# Substitutions in a minibinder against a SnoaL-like protein

The target is a bacterial SnoaL-like domain-containing protein: MTDISRRVSRLEDRVELEELVVRYFLASDGDDLDTIRETFTQDATFAVSGHVLGTGPGGIVEFIVGQRKNMGLTLHTPNYALFTFEGDDRARGLVGAHLELVLHGQSTFGAVRYQDEYVRESAGWRVRSRDMRTVHIAPWSEIAEAFSSDTPQRWPGTEPGPSDFPRTHAP

The starting binder has 76 residues: SEEKRREEASALRFAKVFLKGFQKALEAGDDEMLDYIEKASKAIDGILEEYRKNGVDTEEFDRELEEVKRIVRERR

Predicted structure:
Amino acid sequence: MTDISRRVSRLEDRVELEELVVRYFLASDGDDLDTIRETFTQDATFAVSGHVLGTGPGGIVEFIVGQRKNMGLTLHTPNYALFTFEGDDRARGLVGAHLELVLHGQSTFGAVRYQDEYVRESAGWRVRSRDMRTVHIAPWSEIAEAFSSDTPQRWPGTEPGPSDFPRTHAP
Amino acid sequence: SEEKRREEASALRFAKVFLKGFQKALEAGDDEMLDYIEKASKAIDGILEEYRKNGVDTEEFDRELEEVKRIVRERR
């Protein structure tokens, strides 16, 4: 493979990975279970804060569908993605997104970061590992107070808690 | 470590969200949720057991989870 061909292929990979992220968000918000299934490898894991809650496309869909039964409207808005390639067929991603959702009847707003691993399969790039961590979240009525506090993580029905990404040097 | 304590606190918050959702579904009589609730309860139980072994106080969550499991058993 020539140097130019490799550089073009890598640019195409970045575009494909960005679209994979967006397709997952659109599919999740739209209850498109087939597209959610196609996002993941057969041995994929979906974790929250380091704890695996779904394994394989079927288990991950079951987890997502189960959680969505406690939700109303949802909107995942991708903000940024940083991809790091590990050879030709593997990559990692740090994907930032805002979440807007009705959870347990409460209008809720926040931001998460997905820590992803990707592999190239014959049909394209797929997610092998996804770990969702939370920067901040709260019912809309609490956002101003929550974000400016030491406890910006306020999932409906829980006690306020710290961000999963606290500052290392607070002012 | 402090990172480990943050991960534990975050996981317990999510366990609380899940348990609250399970209780609402069970109160509404949503029998199609029973298989999911049973599987998810086992995952939560594993998390709580790990934290108990590390000295984390999980008593409140243990009680809530056991009540969910009891209701699931009664409806099967």

The target's site has a hydrophobic center (V48, L53, F63, W155), bordered by polar and charged residues such as H51, E62, Q67, K69 and R133. Binder helices 1 and 2 lie across it. All structures and outcomes here are computed predictions, untested by experiment.

## E32F

Problem: Binder E32, on helix 2, has no steady contact with the target. What does a phenylalanine do here?

Solution: The mutant scores below its parent, the best design so far, which is kept. It cannot be placed reliably on the target, so contacts offer no explanation.

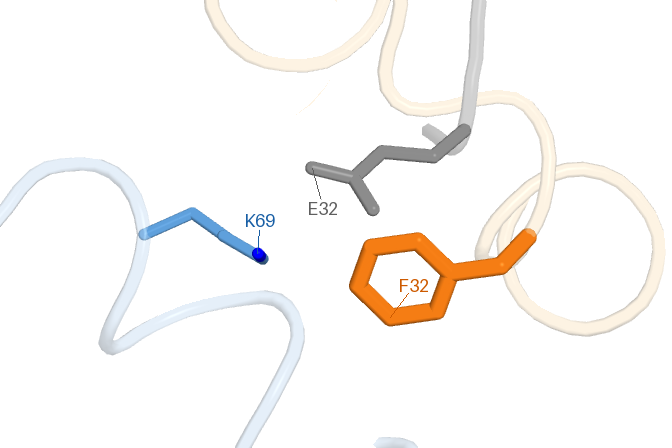
E32F is shown with target K69, with the old side chain gray, the new one orange and the target blue. Each close-up shows one of several predicted models, with close polar atoms joined by dashes; the text follows the consensus of the predictions, so the two can differ.

## R6K

Problem: Binder R6, on helix 1, rests against target P166. Can lysine stand in?

Solution: R6K is predicted to be deleterious. The charge is preserved, so arginine's broad, flat tip may matter, but the modelled complex is too uncertain to tell.

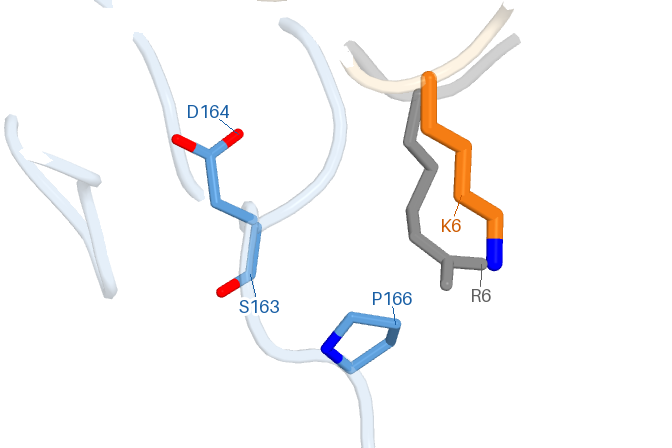
R6K is shown with target S163, D164 and P166.

## A40M and A43I

Problem: On binder helix 2, A40 has no steady partner and A43 grazes target L53. What happens when both grow?

Solution: The pair is predicted to be beneficial and is carried forward. Both new side chains pack against target L53, and M40 also reaches F63. They probably cover hydrophobic surface that alanine cannot reach, though their separate contributions are unknown.

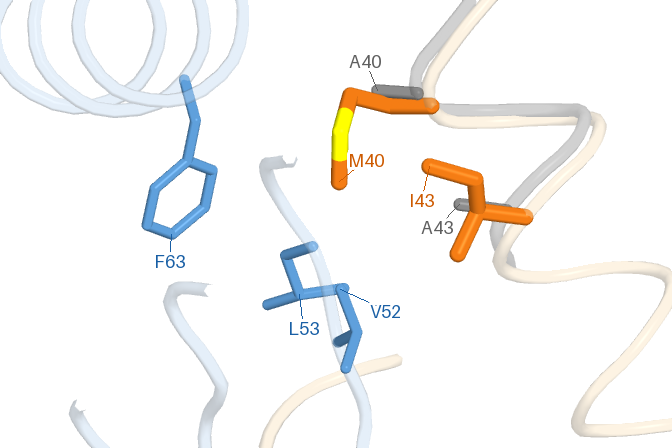
A40M and A43I are shown with target V52, L53 and F63.

## E8S and F18I

Problem: On binder helix 1, E8 makes no lasting contact, while F18 lies against target L53, F63 and Q67. How do smaller residues fare?

Solution: This mutant scores far above the parent and replaces it. S8 stays free, and I18 touches target L53. Binder F14 trades target M132 for L53 and F63, and binder V17 gains a backbone hydrogen bond to target H104, while contacts with target T158 and P166 fade. Less bulk may let the helix settle, but neither substitution is tested alone.

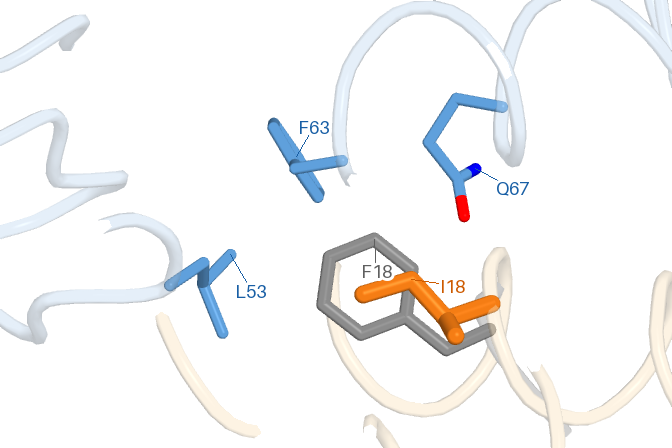
F18I is shown with target L53, F63 and Q67.

## K16L and K39H

Problem: Binder K16, on helix 1, brushes target T158, and K39, on helix 2, forms a salt bridge with target E62. What follows from replacing both?

Solution: The pair is predicted to be strongly deleterious. L16 packs against T158, but H39 hardly reaches E62, and binder F14, V17 and I18 lose contact with target F63, H104 and L53, respectively. Both the missing salt bridge and the loosened center may contribute.

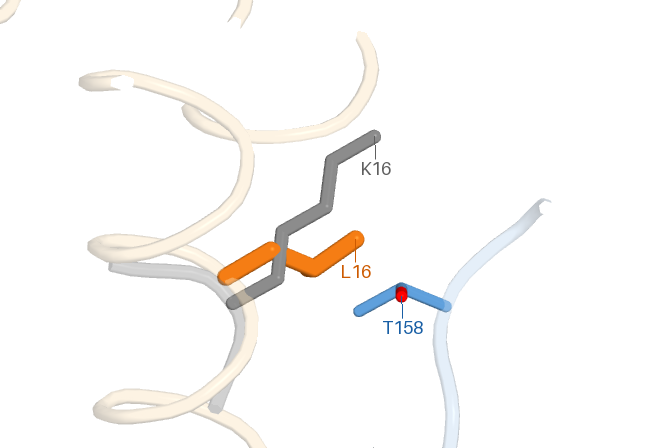
K16L is shown with target T158.

## A15L

Problem: Binder A15, on helix 1, has no regular target partner. What does leucine change?

Solution: The mutant scores below the parent. L15 only skims target L53, while binder I18 shifts from L53 to target Q67. The added bulk may disturb existing packing for little return.

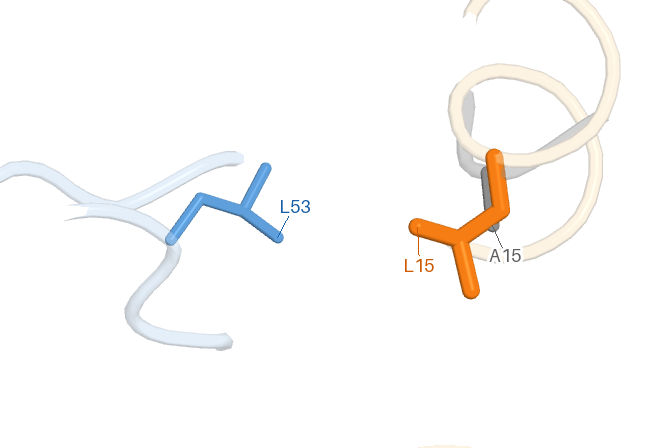
A15L is shown with target L53.

## F14M and K20R

Problem: On binder helix 1, F14 contacts target V48, L53, F63 and W155, and K20 contacts H104 and G157. How do methionine and arginine compare?

Solution: Together they are predicted to be neutral, and the parent stays. M14 touches target V48, H51 and L53, and R20 hydrogen-bonds to the G157 backbone. These gains may offset the lost aromatic packing and lost contacts with target R133, G161 and D164.

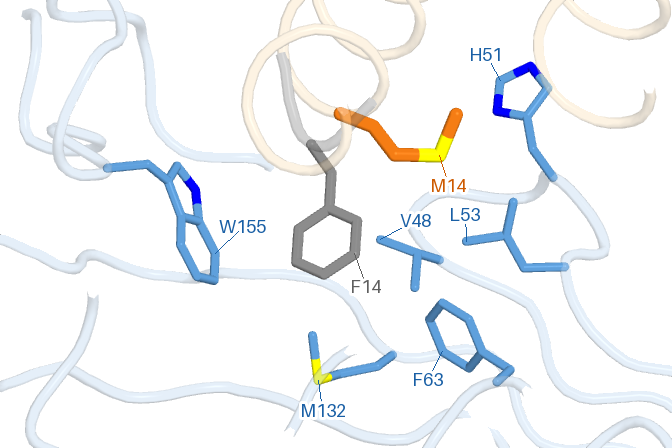
F14M is shown with target V48, H51, L53, F63 and W155.

## V17N and M33Y

Problem: Binder V17 packs against target L103 and W155 besides bonding to H104, and M33, on helix 2, meets target K69. What do more polar residues do?

Solution: The mutant scores about level with the parent. N17 loses L103 but keeps W155 and adds hydrogen bonding to H104, while Y33 bonds to the backbone of target G66. New polar contacts plausibly balance lost packing.

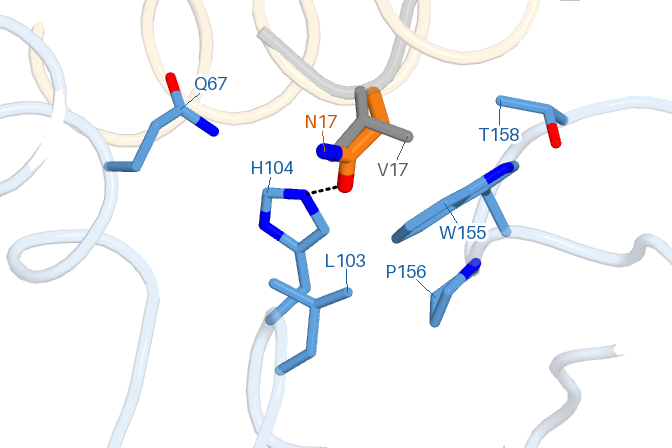
V17N is shown with target L103, H104 and W155.

## I18M and G21S

Problem: On binder helix 1, I18 sits against target L53, and G21 lightly touches N70 and H104. What comes of lengthening both?

Solution: The combination is predicted to be deleterious. M18 contacts target Q67 instead of L53, and S21 gains nothing over glycine. Compact, branched isoleucine may fit better, although serine could share the blame.

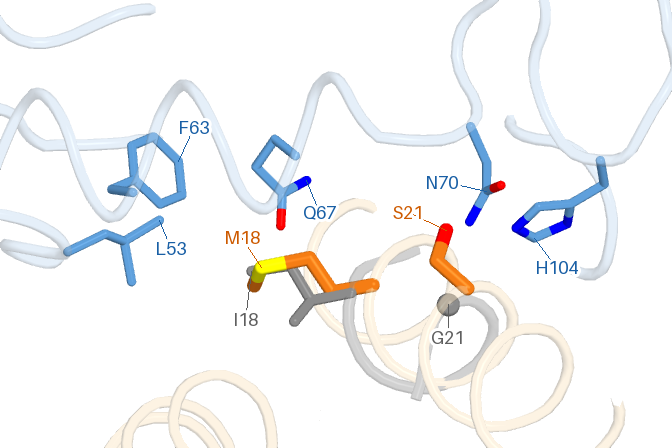
I18M and G21S are shown with target L53, Q67, N70 and H104.

## V17P

Problem: Binder V17 lies within helix 1, against target L103, H104 and W155. How does proline behave here?

Solution: V17P scores far below the parent. The H104 backbone bond and W155 contact survive, but L103 is lost, and binder I18 leaves target L53. The neutral asparagine mutant shares those losses, so the likelier cause is distortion of the helix, since proline lacks a backbone NH.

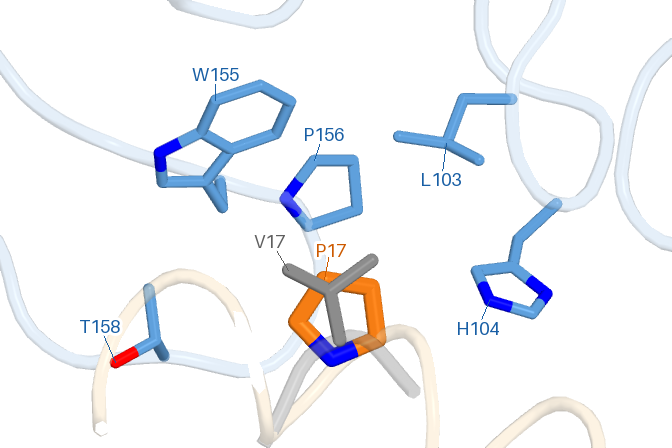
V17P is shown with target L103, H104 and W155.

## K20M and E60Q

Problem: Binder K20 leans on target H104 and G157, while E60, on helix 3, has no steady target contact. Do their charges matter?

Solution: Removing both is predicted to be neutral. M20 keeps lysine's partners and adds target P156, suggesting that this loop needs no positive charge from position 20.

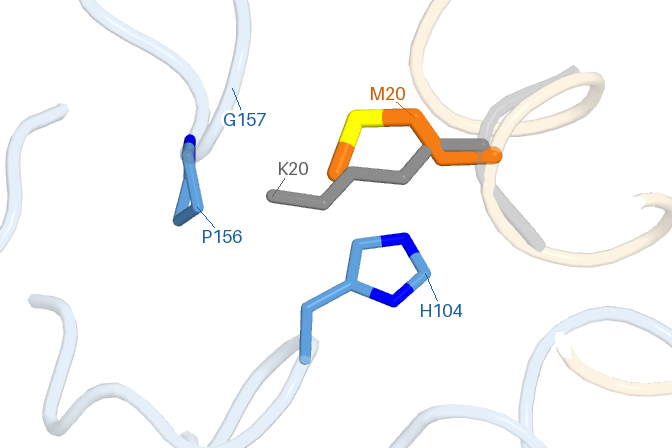
K20M is shown with target H104, P156 and G157.

## K16Y and I18D

Problem: Binder K16 just reaches target T158, and I18 contacts target L53. What is the effect of a ring at 16 and an acid at 18?

Solution: The result falls below the parent. Y16 packs against T158, D18 hydrogen-bonds to target Q67 in place of touching L53, and binder F14 loses target F63. A charge beside the hydrophobic center is probably costly, though its effect is not isolated.

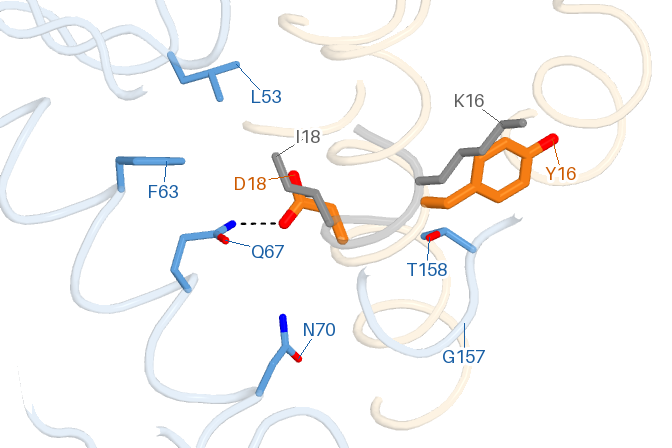
I18D and K16Y are shown with target L53, F63, Q67 and T158.

## Y51M

Problem: Binder Y51, on helix 2, rests on target H51. What happens when a flexible chain replaces the ring?

Solution: Y51M is predicted to be beneficial, and this mutant becomes the parent. M51 scarcely touches H51, but binder S8 now hydrogen-bonds to that histidine. Binder S10 also bonds to target Q153, and binder I47 reaches target L53. Removing the ring may let both helices sit closer.

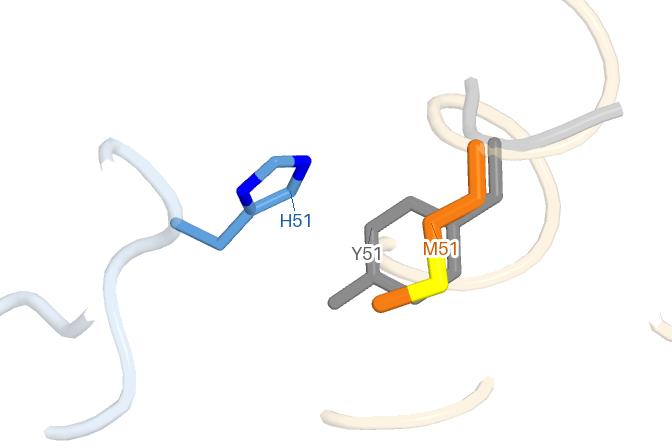
Y51M is shown with target H51.

## E7L and K20Y

Problem: On binder helix 1, E7 forms a salt bridge with target R133, and K20 touches target H104. How do uncharged replacements fare?

Solution: The mutant scores much like the parent. L7 lies against target S49, R133 and D164, Y20 keeps H104, and binder E50 bonds to target H51. These contacts may compensate for the salt bridge.

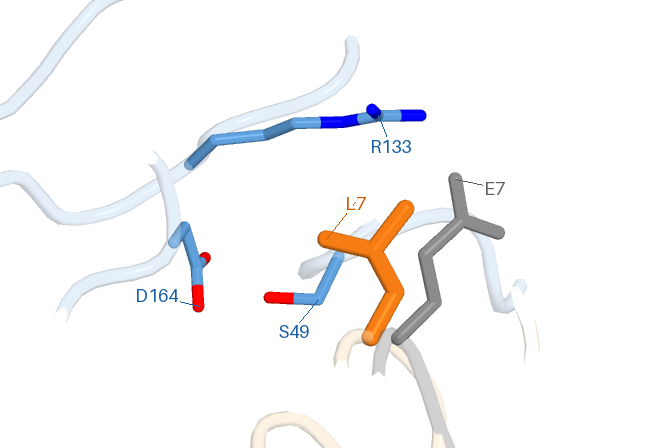
E7L is shown with target S49, R133 and D164.

## E7D and Y36W

Problem: Binder E7 pairs with target R133, and Y36, on helix 2, covers target E62 and G66. What do a shorter acid and a larger ring change?

Solution: The predicted effect is neutral. D7 retains the salt bridge, while W36 covers G66 and hydrogen-bonds to the E62 backbone. Each apparently does its predecessor's job.

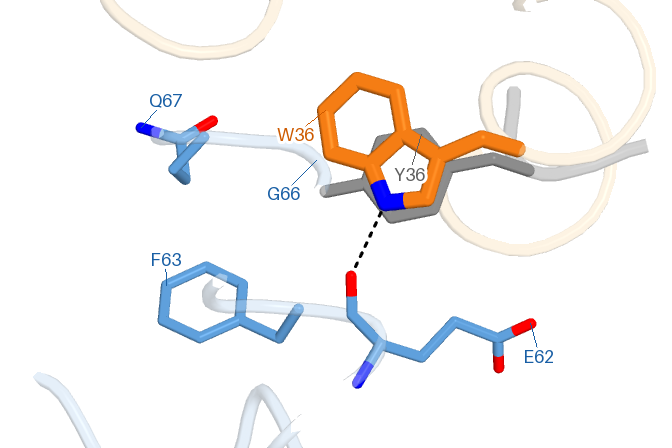
Y36W is shown with target E62, F63, G66 and Q67.

## A15L and M33R

Problem: Binder A15 still lacks a steady partner, and M33 contacts target K69. How does leucine at 15 fare alongside arginine at 33?

Solution: The pair is predicted to be neutral, so the parent stays. L15 again skims target L53, and R33 keeps K69 while bonding to the backbone of target G66. Either arginine or the changed parent may explain why leucine is now tolerated.

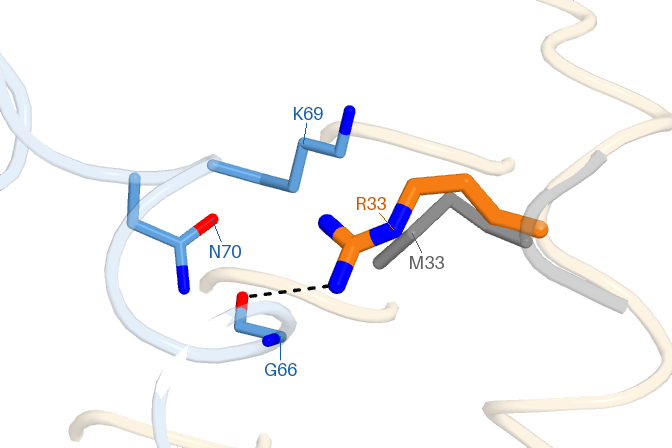
M33R is shown with target G66, K69 and N70.

## What the target wants

The best design carries E8S, F18I, A40M, A43I and Y51M, scores far above the start, and has a confidently predicted interface: SEEKRRESASALRFAKVILKGFQKALEAGDDEMLDYIEKMSKIIDGILEEMRKNGVDTEEFDRELEEVKRIVRERR

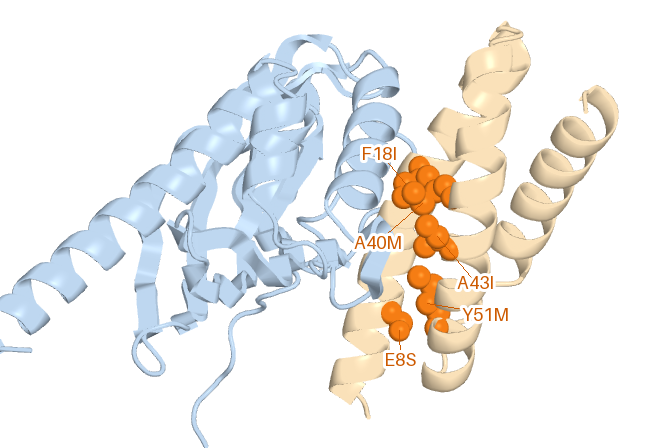
The whole complex is shown with the target pale blue, the binder pale orange and the substituted side chains as orange spheres.

The predictions favor hydrophobic coverage of target L53 and F63 by binder F14, I18, M40, I43 and I47, with V17 against target W155. Size appears to matter locally: the preferred designs have more than alanine at 40 and 43, but isoleucine at 18 and methionine at 51 in place of aromatic rings.

Around this center, the favored design uses binder S8 and S10 for hydrogen bonds, and E7 and K39 for salt bridges. Binder positions 7, 20, 33 and 36 tolerate the alternatives tried. The predictions disfavor proline at 17, phenylalanine at 32 and lysine at 6, and show no gain from leucine at 15. Paired substitutions also suggest caution with methionine or aspartate at 18, and with replacing K16 and K39 together.